Student: The target is a DnaA N-terminal domain-containing protein from Actinomycetota.

Target sequence: MNSEFSLETLKQSWNQVLDAVLEVDRVAWLLWFDARLVSLDGKVLEVSFADSEKFSGDHNFKSARKPEQTAKLVSAILQVTGVELEVIES

Starting nanobody: EVQLVESGGGLVQPGGSLTLSCAASGFTFSDYHMAWYRQAPGKKRELVAGITRSGREGYMDSVKGRFTISRDNAKNSVYLQMNSLRAEDTAVYYCAAVRYGGDNSMYWGQGTLVTVSS

Co-folded model of the target and the binder:
Amino acid sequence: MNSEFSLETLKQSWNQVLDAVLEVDRVAWLLWFDARLVSLDGKVLEVSFADSEKFSGDHNFKSARKPEQTAKLVSAILQVTGVELEVIES
Amino acid sequence: EVQLVESGGGLVQPGGSLTLSCAASGFTFSDYHMAWYRQAPGKKRELVAGITRSGREGYMDSVKGRFTISRDNAKNSVYLQMNSLRAEDTAVYYCAAVRYGGDNSMYWGQGTLVTVSS
Repeated sequence: MNSEFSLETLKQSWNQVLDAVLEVDRVAWLLWFDARLVSLDGKVLEVSFADSEKFSGDHNFKSARKPEQTAKLVSAILQVTGVELEVIES
Repeated sequence: EVQLVESGGGLVQPGGSLTLSCAASGFTFSDYHMAWYRQAPGKKRELVAGITRSGREGYMDSVKGRFTISRDNAKNSVYLQMNSLRAEDTAVYYCAAVRYGGDNSMYWGQGTLVTVSS
């Protein structure tokens, strides 16, 4: 039985994705480990940090997640799932 | 009922050391990543260190080499050893539990105050 790639299958693999990030860059792991996966629309994954930012409420966390840190997440997703995604934050 | 209870905070001089503890109950501790956050007066809460379910550690650059996170799954506890403390480490320190899976539930403790002052 073939499974389509979906938000649900990505969530099932998310721990493996984060482990792959950790192996490459422990700071990158810290930047992504508390992300909530909101939606997957085509190849665009939407993530949110609202739960971890609830008491501080600021966009400064976006500035810490520079393109190279996002590239590490994208590479880990590709390594674990075989799918190349774009990541956006809401 | 989920509880995370931090302890071990206090007043310490610069260069000193302090060990924080976080005792967890009400959930399957070994299924969670654990982390320490801190919030200094007038500043935003920031991540300090994290540790995976299996004990792999990560540190933000500001504390790397000075702080060590560890966990003891038999005691449902996570620890933060803080060495070479500086005034800028003054903050309320929070323990957090993060369940994997992209729907990340986070549980928070109430915090323990660390003051680094002469």

Tutor: Every structure and outcome here is a computed prediction, with no binding measurements behind it.

Student: Numbering sequentially along each chain, the first step is M106W in the binder's CDR3. What happens?

Tutor: M106 rests against target D51 and S52. With tryptophan, predicted binding is weaker, so the starting design remains our reference. No reliable binding pose emerges; the ring may be too bulky for this spot.

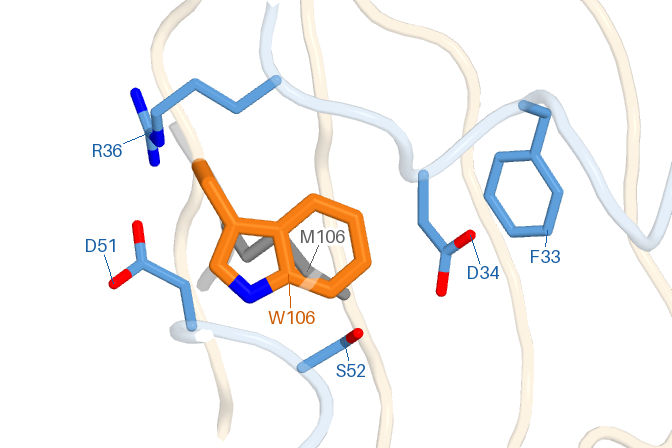
M106W near target D34, D51 and S52, with the old side chain gray, the new one orange and target residues blue. These views use one predicted model apiece and draw its polar contacts as dashes; the text goes by what most predictions agree on, which may be fewer bonds.

Student: In the same loop, Y100 lies against target N15. What about Y100L?

Tutor: It is predicted to be neutral, and the reference stays. Leucine also reaches N15, so that contact seems not to need a ring.

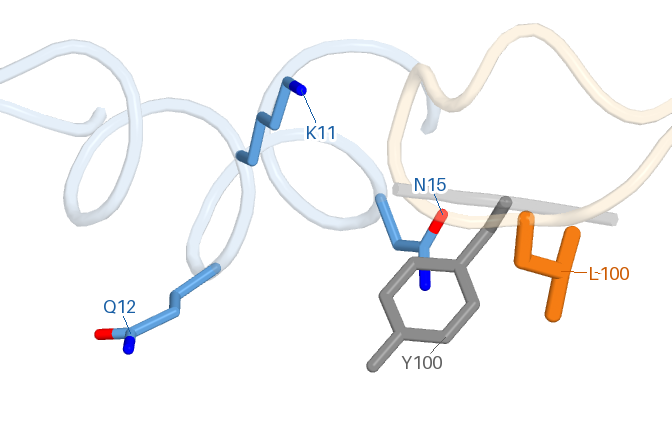
Y100L with target K11, Q12 and N15.

Student: And Y59V, in CDR2?

Tutor: Y59 only grazes target V27 and L30. Predicted binding is about the same, so tyrosine stays. Valine brushes L30, and binder Y37 gains contact with target S52. Position 59 probably contributes little.

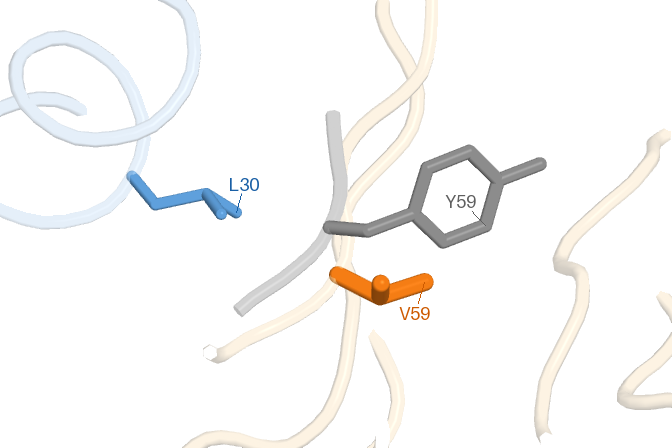
Y59V beside target L30.

Student: Its neighbour G58 lightly touches target R26, W29 and L30. How does G58A fare?

Tutor: Predicted binding is stronger, and this becomes the reference. Alanine sits snugly against those same helix residues, while binder Y37 picks up target S52. The added methyl probably fills a small gap, since the Y37 contact also appears with Y59V without benefit.

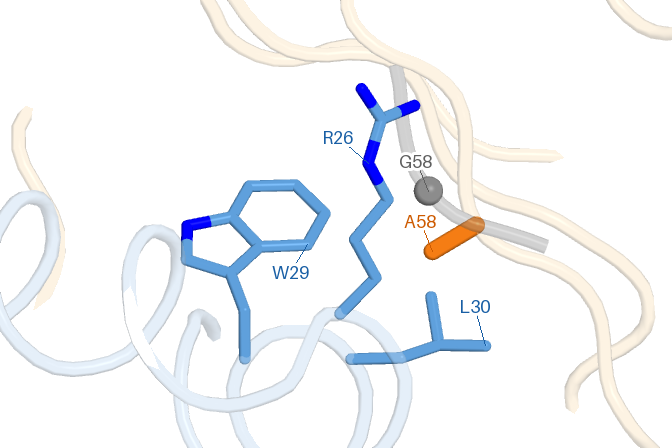
G58A with target R26, W29 and L30.

Student: Also in CDR2, T52 leans on target W29. What does T52I do?

Tutor: It gives a far poorer predicted binder and is dropped. The complex is too uncertain to assign contacts. Isoleucine is larger and lacks the hydroxyl, and either difference could matter.

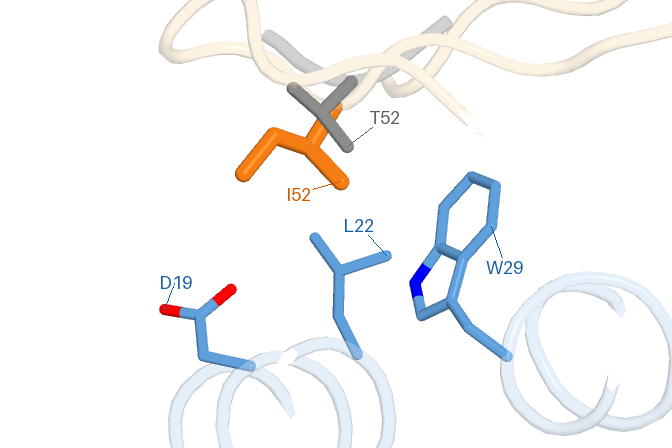
T52I with target D19, L22 and W29.

Student: G50, in CDR2, just brushes target W29 and L30. What about G50F?

Tutor: Predicted binding is much weaker, so glycine stays. No dependable pose is found, perhaps because a phenyl ring cannot fit between the binder and this helix.

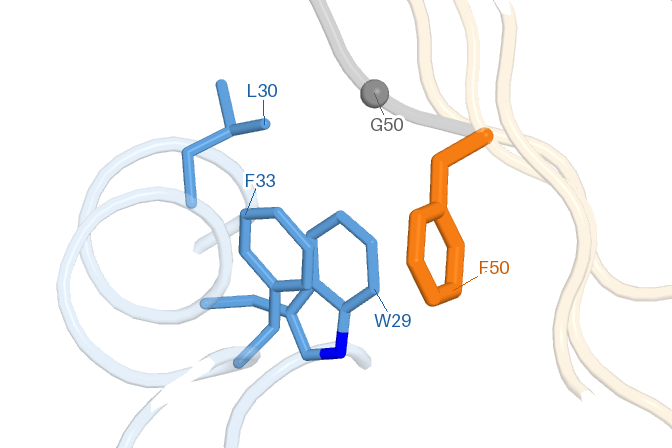
G50F with target W29, L30 and F33.

Student: And G50W, replacing that same glycine?

Tutor: It is predicted to be strongly deleterious and is also discarded. The binder again has no clear placement, consistent with a shortage of room.

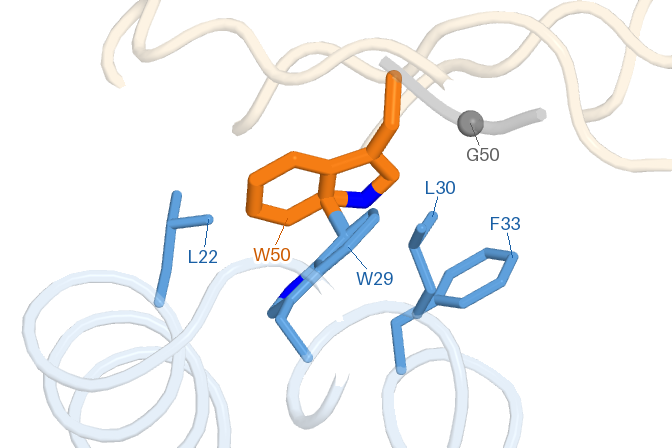
G50W with target L22, W29, L30 and F33.

Student: In CDR3, N104 lies against target R36 and hydrogen-bonds to it. What follows from N104Y?

Tutor: This is a far better predicted binder and the new reference. Tyrosine hydrogen-bonds to the backbone of target D34 and contacts A35, R36 and D51. A broad ring with a polar tip probably suits this patch by covering surface while satisfying a backbone group.

The surroundings shift too. Binder H33 gains a hydrogen bond to target N15, while binder Y100 leaves N15 to touch target W14 and bond to the A35 backbone. Binder Y37 loses target S52, and binder G102 loses its backbone bond to target L37. Some of the gain may come from this rearrangement.

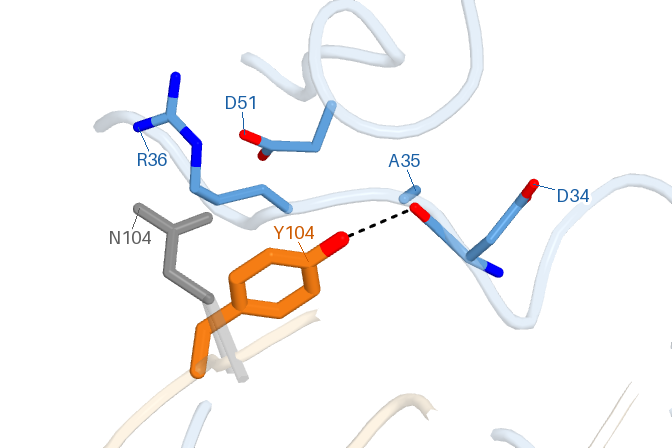
N104Y with target D34, A35, R36 and D51.

Student: R53, in CDR2, contacts target N15. What does R53K change?

Tutor: Predicted binding hardly moves, and arginine is retained. Lysine keeps the charge but only skims N15, suggesting that this contact matters little.

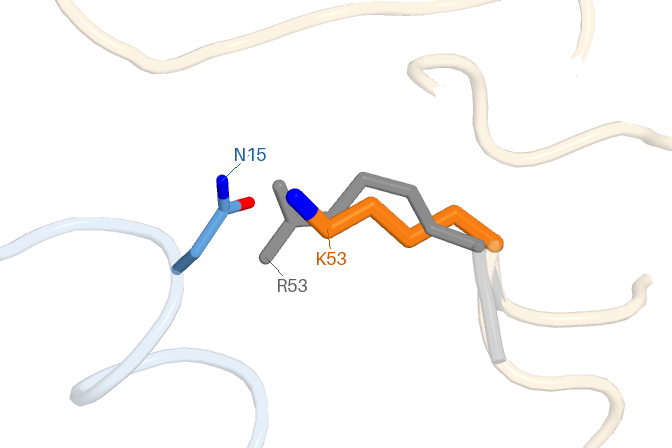
R53K beside target N15.

Student: The binder's own A35, in CDR1, sits against target F33. How about A35F?

Tutor: Predicted binding is far weaker, so alanine stays. The new ring reaches target W29, L30 and F33, but binder H33, V98 and Y104 lose their packing against target F33, D34 and A35, respectively. It probably props the surfaces apart, gaining local contacts at the expense of the wider fit.

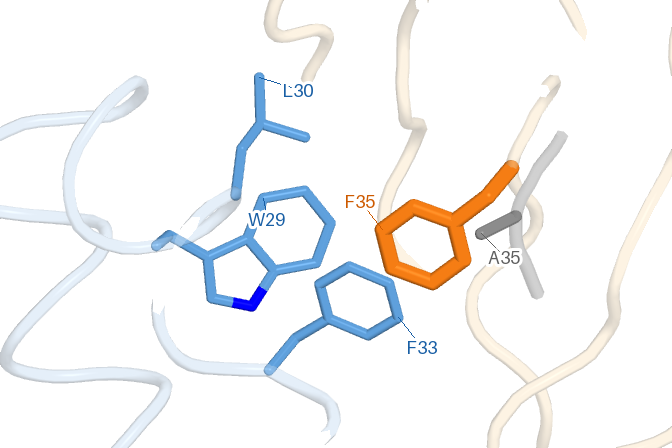
Binder A35F with target W29, L30 and F33.

Student: Binder Y100 now touches target W14, L18 and A35, and hydrogen-bonds to that alanine's backbone. What about Y100R?

Tutor: The edit is predicted to be beneficial and joins the reference. Arginine still lies against W14 and L18, hydrogen-bonds to the backbone of target F33 and A35, and adds a backbone hydrogen bond with N15. Binder G102 also bonds backbone to backbone with target K11. Arginine's long stem probably preserves the packing while its tip donates to backbone carbonyls. Leucine has no such tip, though its result comes from an earlier reference.

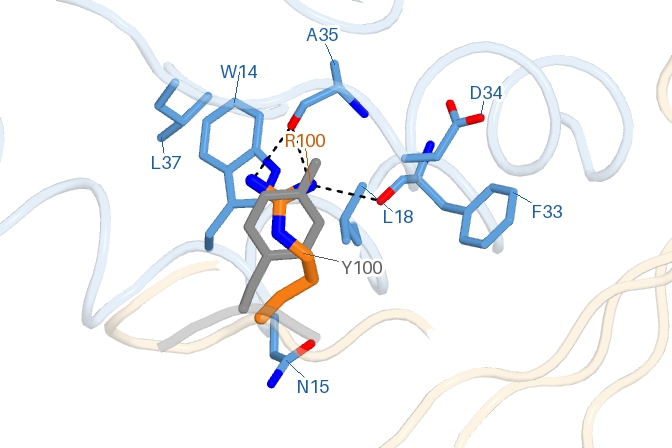
Y100R with target W14, N15, L18, F33 and A35.

Student: Binder Y59 still skims target V27 and L30. What does Y59M do?

Tutor: It is predicted to be neutral and is not carried forward. Methionine makes the same glancing contacts, again suggesting a tolerant position at the rim.

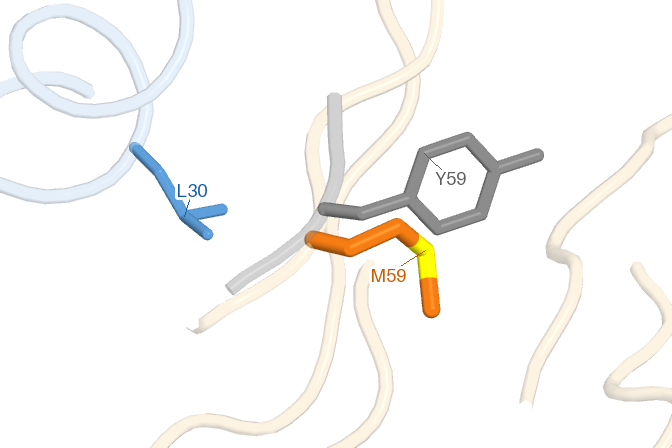
Y59M beside target L30.

Student: What about G50E, at the glycine that grazes target W29 and L30?

Tutor: That is a much poorer predicted binder, and the reference stands. There is no trustworthy pose to inspect. Burying a charge could be costly, but since the uncharged rings fail too, size is the simplest shared explanation.

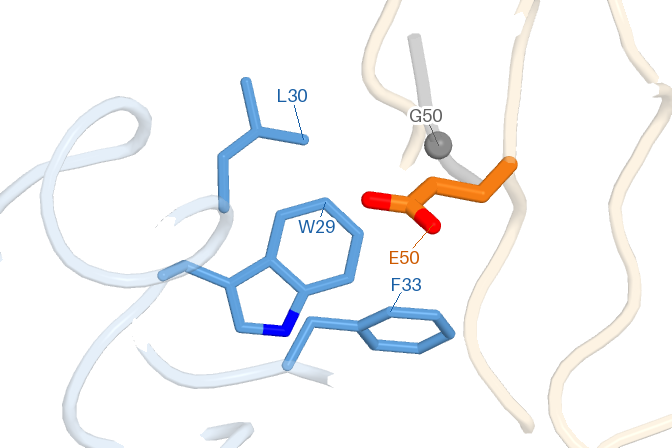
G50E with target W29, L30 and F33.

Student: R56, in CDR2, touches target L22 and forms a salt bridge with E23, close to the positive R26. How does R56N fare?

Tutor: Predicted binding is essentially unchanged, so arginine remains. Asparagine rests against L22 and R26. Losing the salt bridge may be offset by relief from the repulsion between like charges.

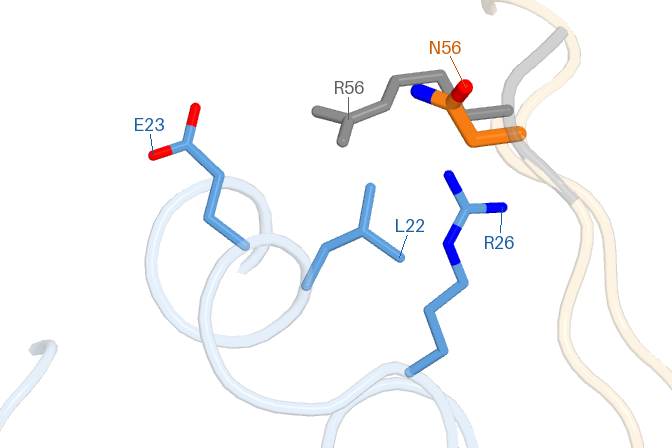
R56N with target L22, E23 and R26.

Student: V98, in CDR3, nestles against target F33 and D34. And V98Y?

Tutor: This step is predicted to be highly deleterious, and valine stays. With no settled pose, contacts cannot explain it, but tyrosine may overfill a space that fits valine.

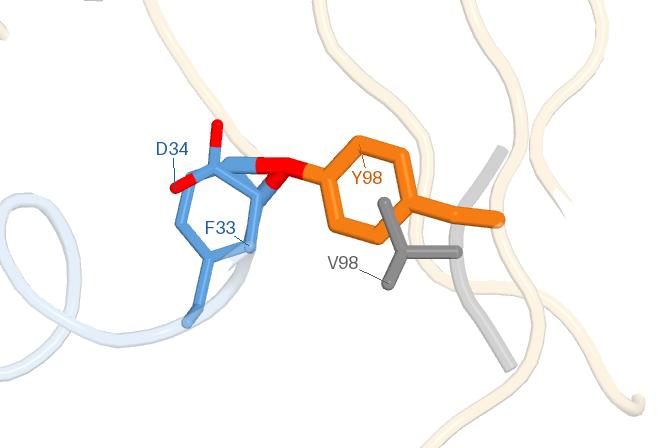
V98Y with target F33 and D34.

Student: Binder Y104 covers target D34, A35 and R36 and hydrogen-bonds to the D34 backbone. What happens with Y104H?

Tutor: Predicted binding is much weaker, so tyrosine is kept. Histidine retains only R36, and binder H33 loses its hydrogen bond to target N15. A ring alone seems insufficient: like asparagine, histidine is probably too short to reach that backbone.

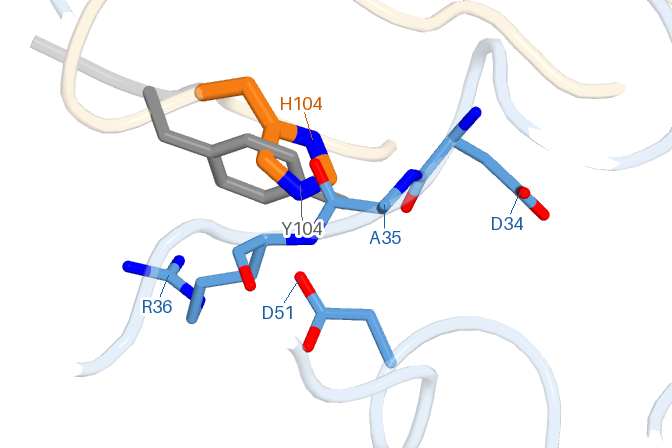
Y104H with target D34, A35, R36 and D51.

Student: Which design comes out best overall?

Tutor: The one carrying G58A/Y100R/N104Y, a far better predicted binder than the start, with a confidently modelled interface.

Its sequence: EVQLVESGGGLVQPGGSLTLSCAASGFTFSDYHMAWYRQAPGKKRELVAGITRSGREAYMDSVKGRFTISRDNAKNSVYLQMNSLRAEDTAVYYCAAVRRGGDYSMYWGQGTLVTVSS

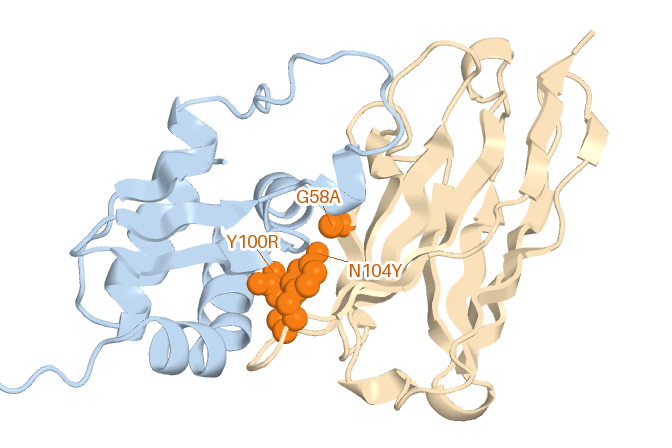
The final complex, with the target pale blue, the binder pale orange and the G58A/Y100R/N104Y side chains as orange spheres.

Student: So what does this target want from a binder?

Tutor: The predictions favor a close fit around the target's hydrophobic W29, L30 and F33. On the binder, that means compact residues: glycine at 50, alanine at 35 and 58, threonine at 52 and valine at 98. Binder H33, L47 and M60 also line this patch, though no edit tests them.

In CDR3, they favor long side chains that both pack and hydrogen-bond to the target backbone from F33 to A35: tyrosine at 104 above all, and arginine at 100. Binder positions 53, 56 and 59 tolerate the alternatives tried. The predictions argue against extra bulk at 35, 50, 52 and 98, tryptophan in place of methionine at 106, and shorter side chains at 104.